The target is a DUF835 domain-containing protein from Candidatus Bathyarchaeota archaeon.

Target sequence: MSGATLLYGSRRRLIEAIKNLTPKLIITSDFNLAEASIQNDDLIHIYEDPLMLGWSLTIPQSISYIVIDLQGFTSLSRDLAVNTARRIVSIAKGLCIAGKTKLIILSPARARMDGFTAPALPVHSIDDEVINLEANSSATIHNPLKLKN

Starting binder sequence: MASEKIEEIRITDGATGEVRRIRRGEYEPFLASLPPEAREFAEKPYKLVILDLKDEDGNPYTVEIRYKS

Co-folded model of the target and the binder:
């Protein structure tokens, strides 16, 4: 079983990273992210309350990617947000196995005191890939998802 | 009209799981009742839009809008 890919960075960098992934299911609380990244064959799931998201997840037919935007989880306390997000990611990994799809997780970045950034919600497991979209001010080294030929 | 591009609207009650379908003649009043941002999405002929919403009493419900291909 392959792990998920966790991307973190600004909203603009996150949109750029996912907009060419298709067909995808976009699961987000952010209407602007959905609108900016949607393509014709893509599906949209807008959530409001992250605590209710798990019961509303369904597998749409014939998609290659499930993209979950964790921005809406930041309205919860940190422990609750991390625990809830981990539960949702576990459900989504199961859906991705069943559908033979790839799981992409979007997190806001947070600043550390040493000047580096980290994901605001560190929900990844040891098998997951974690990519900092803000690693180089002139641009990321490359689009990380395009390297997976 | 956006409603002409819609194949089905289903509503699932978040507390009970009961599912009901909106009759075709009620599509336009139903869409007009959505919050503005949700309405803007529902009016575009996407493929499938799922909206997790809450009513005025705070009760969760999910709207599924499937569009004609």
């Amino acid at each position: 079983m392959s792990g998920a890919t966790l991307l973190y960075g600004s909203r603009r960098r996150l949109i750029e990273a996912i907009k060419n992934l298709t067909p995808k299911l976009i699961i987000t609380s952010d209407f602007n992210l959905a609108e900016a990244s949607i393509q014709n064959d893509d599906l949209i799931h807008i959530y409001e309350d992250p605590l209710m998201l798990g019961w509303s997840l369904t597998i749409p037919q014939s998609i290659s990617y499930i993209v979950i935007d964790l921005q809406g989880f930041t309205s919860l306390s940190r422990d609750l947000a991390v625990n809830t997000a981990r539960r949702i990611v576990s459900i989504a990994k199961g859906l991705c196995i069943a559908g033979k799809t790839k799981l992409i997780i979007l997190s806001p970045a947070r600043a550390r005191m040493d000047g580096f950034t980290a994901p605001a919600l560190p929900v990844h497991s040891i098998d997951d890939e974690v990519i900092n979209l803000e690693a180089n001010s002139s641009a990321t080294i490359h689009n990380p998802l395009k390297l997976k030929n | 009209m956006a409603s002409e591009k819609i194949e089905e609207i289903r509503i699932t009650d978040g507390a009970t799981g009961e599912v009901r379908r909106i009759r075709r003649g009620e599509y336009e009043p139903f869409l007009a009742s959505l919050p503005p941002e949700a309405r803007e999405f529902a009016e575009k002929p996407y493929k499938l839009v799922i909206l997790d919403l809450k009513d005025e009493d705070g009760n969760p419900y999910t709207v599924e809008i499937r569009y004609k291909s």

All structures and outcomes here are computed rather than measured, with each effect drawn from a comparison of predicted interfaces.

Following E37->I, the complex with the target is predicted to be less stable. Binder position 37, in helix 2, rests against target F31 with either side chain, so the contacts do not explain the loss. The starting design remains the running best.

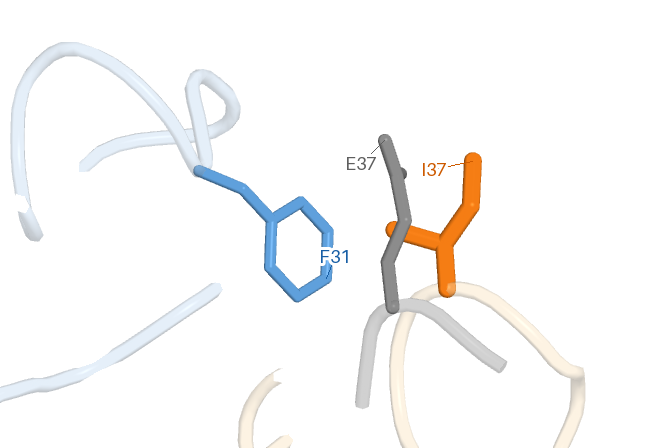
E37->I beside target F31, with the old side chain in gray, the new one in orange and target residues in blue. Each close-up shows one of several predicted models, with close polar atoms joined by dashes; the text counts only contacts that most of the models share.

Carrying E37->R, the binder is predicted to bind more strongly than the running best. Arginine keeps the contact with target F31 and adds a hydrogen bond to target N32. Its long stem and polar tip probably suit this pairing of an aromatic ring and an amide. This mutant becomes the running best.

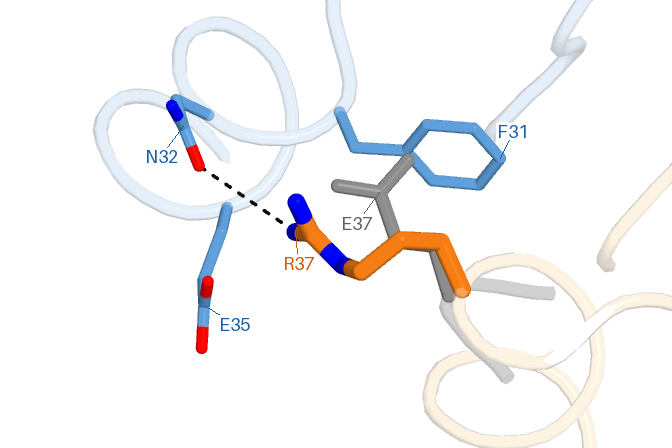
E37->R with target F31, N32 and E35.

The predicted effect of R37->P/L51->I/L53->Y on binding is negative. Proline still meets target F31 but loses the bond to target N32, and it tends to disrupt helices. In binder strand 3, I51 only grazes target I46, which leucine packed against, and Y53 makes little contact. R37 and both leucines stay.

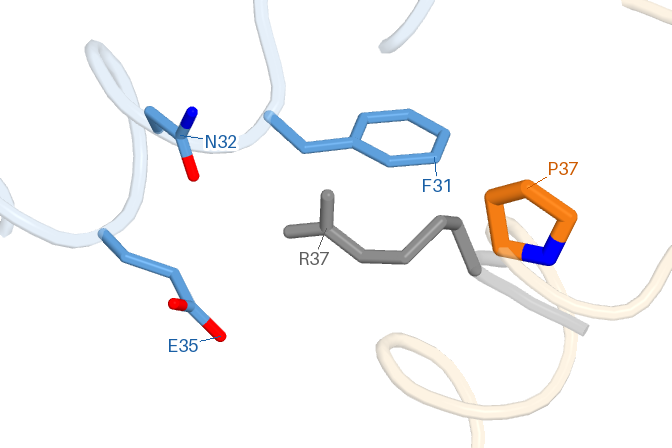
R37->P with target F31, N32 and E35.

Model output for Y46->S/L48->M/I50->T points to impaired binding. In a binder loop, the small S46 still reaches target I38 but loses target I44. M48 and T50 preserve the backbone hydrogen bonds that pair strand 3 with the target's strand. Farther along, binder K54 and P60 lose packing on target D49 and M52, respectively. Thinner packing may be the cost, and the edits are dropped.

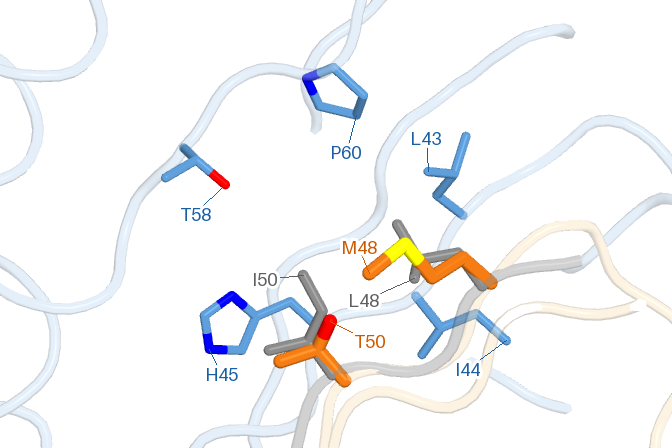
I50->T and L48->M with target L43, I44, H45, T58 and P60.

Following D52->K, the modelled complex is far less stable. In strand 3, binder D52 hydrogen-bonds to target H45 and S56 and lies against target H45 and Y47. Lysine keeps the packing and the S56 bond, and even adds a backbone bond to target E48, but loses the bond to the histidine. The site appears to prefer a short, negatively charged acceptor, so D52 is retained.

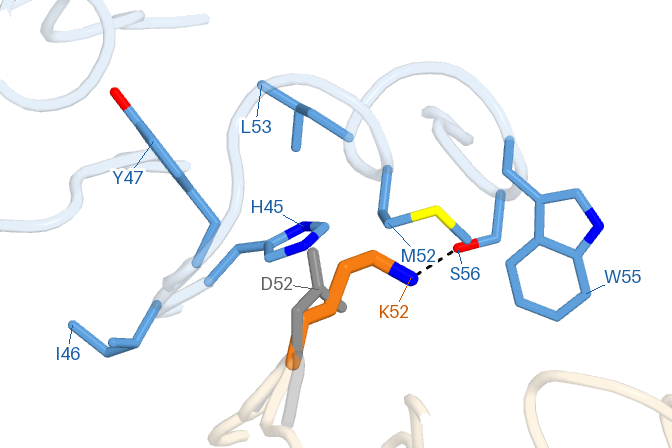
D52->K with target H45, I46, Y47 and S56.

Carrying V49->M/D52->Y/P60->Y, the binder forms a predicted interaction far weaker than that of the running best. M49 covers target I44 as valine did. Y52 bonds to target H45 and spreads onto target M52 and L53, but gives up target S56. Y60, in strand 4, gains a hydrogen bond to target D49. The added contact apparently cannot replace the aspartate, and the mutant is set aside.

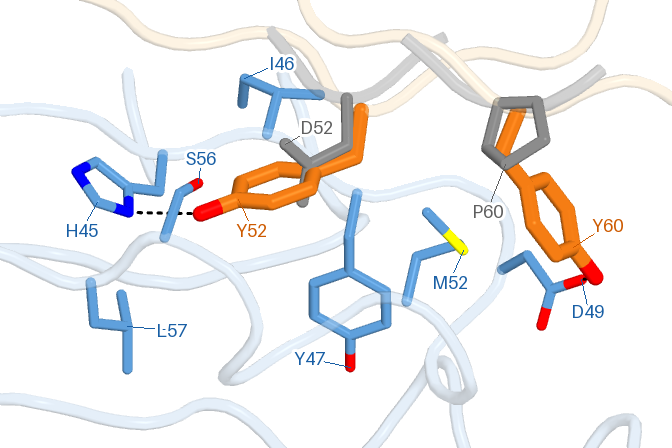
D52->Y and P60->Y with target H45, Y47, D49, M52 and S56.

The computed effect of I50->V/L51->V/D52->T on binding is strongly negative. These positions normally lie along target I44, H45 and I46. The mutant has no reliable placement on the target, so its contacts cannot be read, and it is discarded.

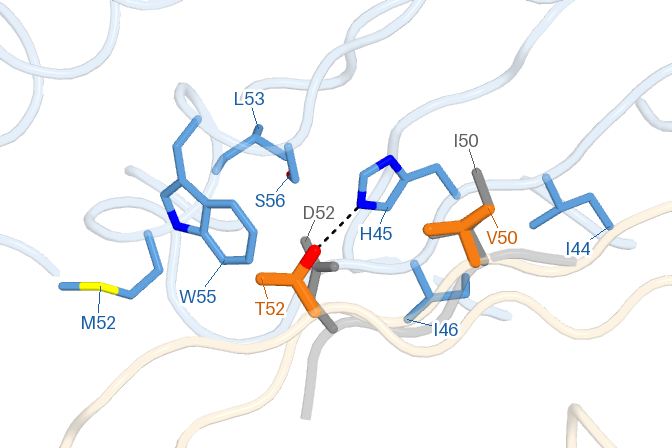
D52->T and I50->V with target I44, H45, I46 and S56.

For K47->Y, the model reports greatly impaired binding. In the loop before strand 3, binder K47 lies against target D41 and L43, whereas tyrosine keeps only L43. A flexible, positive side chain probably suits this acidic target loop better than a neutral ring, although no salt bridge is modelled. K47 stays.

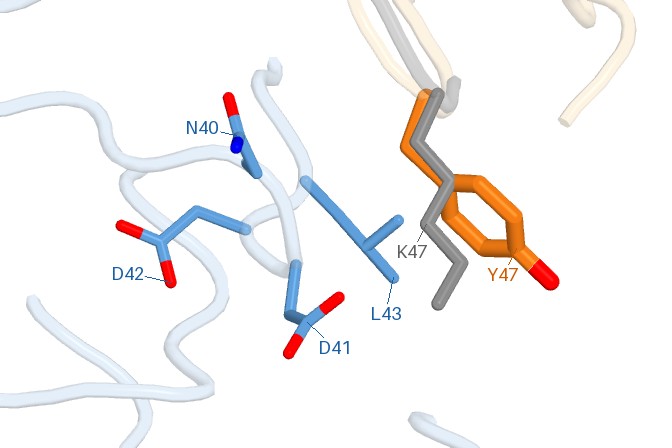
K47->Y with target N40, D41, D42 and L43.

With F41->W/I50->Q/P60->W, the predicted complex is much less stable. In helix 2, W41 occupies the same patch as phenylalanine, formed by target F31, A34, E35 and I44. Q50 adds a hydrogen bond to target H45, and W60 reaches target E48 and D49. However, binder R37 and D52 lose their bonds to target N32 and S56, respectively, suggesting that the larger residues shift the fit. None is kept.

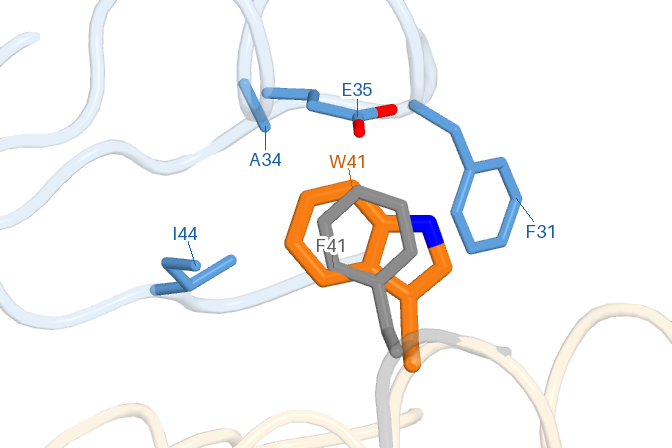
F41->W with target F31, A34, E35 and I44.

Carrying K5->M/G14->L/I50->T, the binder is expected to hold the target more tightly than the running best does. L14 gives a binder loop new packing against target S56, which glycine could not offer. Position 5 has no lasting target contact either way, and T50 keeps the backbone bonds and the packing on target H45. L14 is the likeliest contributor, though it is not tested alone. All three edits enter the running best.

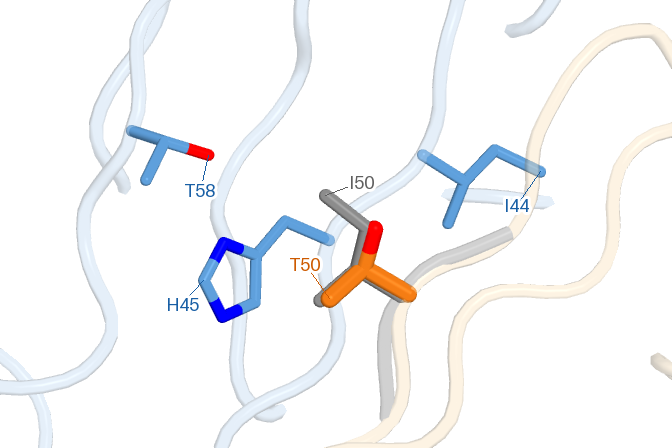
I50->T with target I44, H45 and T58.

The modelled effect of L14->V/F41->Y/V49->G on binding is strongly negative. No dependable bound arrangement emerges, leaving the cause uncertain. The edits shorten the side chain on target S56, add a hydroxyl at a largely nonpolar patch and remove the side chain that met target I44. The running best stands.

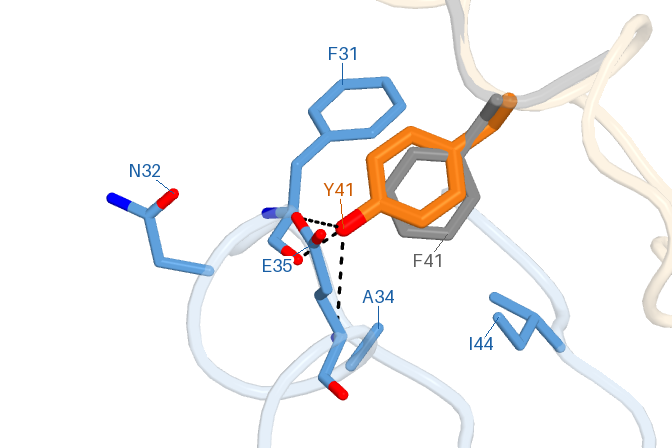
F41->Y with target F31, N32, A34, E35 and I44.

Model output for R37->P/L51->G/D52->N shows severely impaired binding. P37 loses steady contact with the target, and G51 only brushes target H45 and I46. N52 retains the bond to target S56 and the backbone pairing, but loses the H45 bond and its packing. Binder L14 also leaves target S56. These scattered losses plausibly add up, and the edits are rejected.

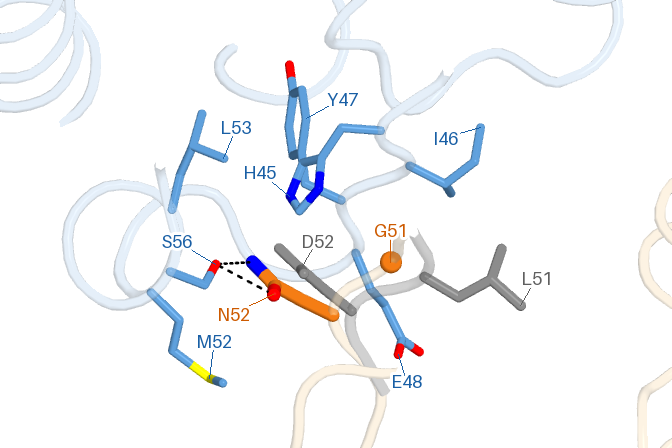
D52->N and L51->G with target H45, I46, Y47 and S56.

Following D52->S/K54->E/P60->F, the complex is predicted to be far less stable. S52 bonds to both target H45 and S56, but lacks charge and packs less. At the end of strand 3, E54 replaces a salt bridge to target D49 with a probably repulsive pairing of like charges. F60 gains packing on target D49, apparently without compensating. Nothing is carried forward.

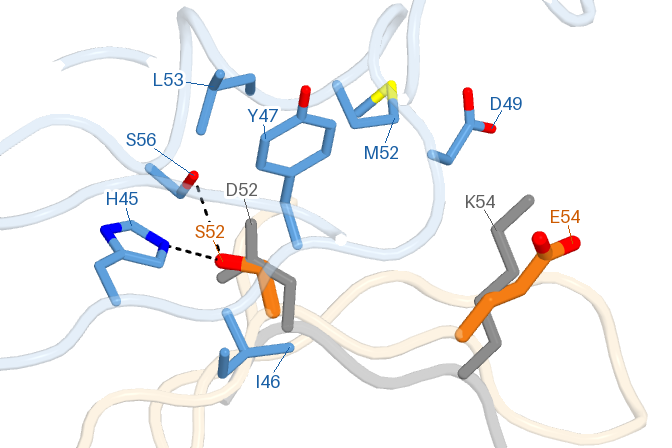
D52->S and K54->E with target H45, Y47, D49 and S56.

Carrying L48->I/T50->W/D52->I, the binder has a much weaker predicted interaction than the running best. The backbone pairing survives, and W50 extends onto target L43 and P60. Nonpolar I52, however, cannot hydrogen-bond to target H45 or S56, which is a likely cost. The running best is unchanged.

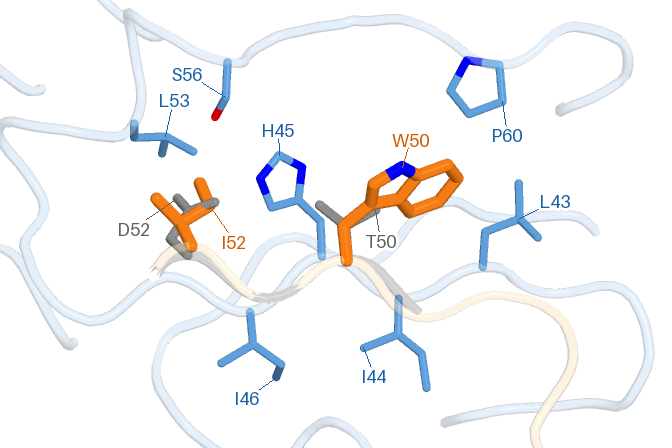
D52->I and T50->W with target L43, H45, I46 and S56.

The predicted effect of R37->E/A42->V/K54->P on binding is roughly neutral. E37 loses the bond to target N32, and P54 loses the salt bridge to target D49. Position 42, in helix 2, has no steady target contact, while binder A38 gains packing on target F31. The contacts do not clearly explain this tolerance, but both polar links seem dispensable in this combination. The edits are not adopted.

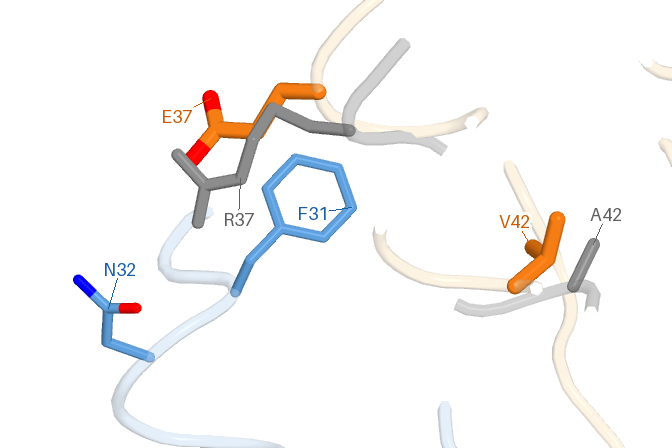
R37->E and A42->V with target F31 and N32.

For E43->A/Y46->R/T50->I, the model indicates improved binding. R46 trades packing on target I38 and I44 for a salt bridge to target E35, which binder K44 also engages. Position 43, in helix 2, makes no steady contact, though removing its negative charge may help near an acidic surface. I50 returns with the same contacts as threonine. The salt bridge is a plausible but unisolated cause, and this mutant becomes the running best.

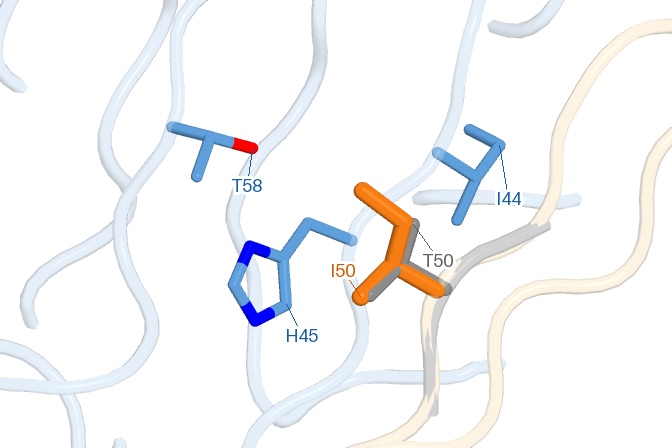
T50->I with target I44, H45 and T58.

After R37->V/R46->H/D52->N, the modelled complex is far less stable. V37 loses the bond to target N32, and H46 exchanges the salt bridge to target E35 for packing on target I44. N52 keeps the bonds to target H45 and S56 but lacks aspartate's charge. Any of these may contribute, and the mutant is dropped.

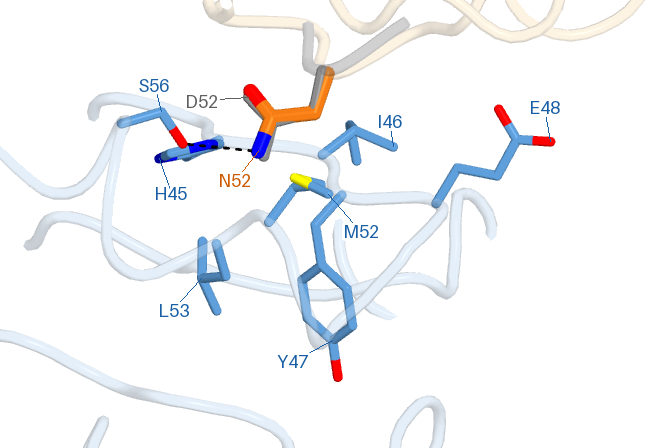
D52->N with target H45, I46, Y47 and S56.

The best design overall carries K5->M/G14->L/E37->R/E43->A/Y46->R. It has a confidently modelled interface and is predicted to bind far better than the starting design.

Final binder sequence: MASEMIEEIRITDLATGEVRRIRRGEYEPFLASLPPRAREFAAKPRKLVILDLKDEDGNPYTVEIRYKS

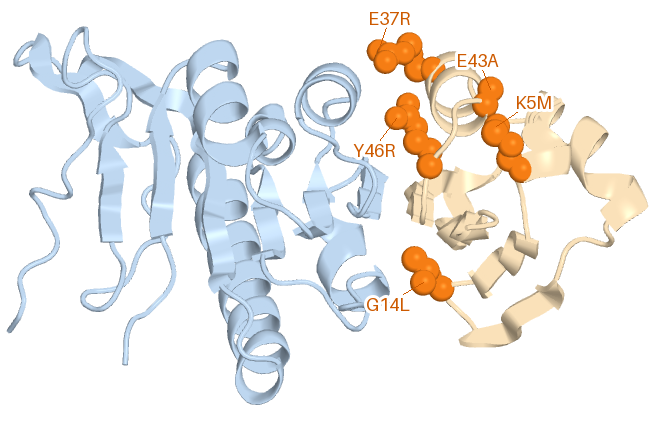
The final complex, with the target in pale blue, the binder in pale orange and side chains that differ from the start as orange spheres.

The predictions favor a binder that pairs residues 48 to 52 with target I44 to I46 through backbone hydrogen bonds, with leucines at 48 and 51 and isoleucine or threonine at 50. Aspartate at binder position 52, facing target H45 and S56, is the clearest preference. Every mutant replacing it fares far worse, although only lysine is tested alone.

On the binder's helix, the favored design places F41 on the patch around target F31 and I44, and R37 within reach of target N32. L14 adds packing on target S56. Positive side chains appear to suit the target's acidic rim, with binder K47 by target D41, binder K44 and R46 by target E35, and the more dispensable binder K54 by target D49.

The predictions discourage tyrosine at binder position 47 and isoleucine at 37. With less certainty, since these edits come in groups, they also discourage an acid at 54, proline at 37, glycine in the paired strand, and larger rings at 41, 50 or 60, even where those rings add contact.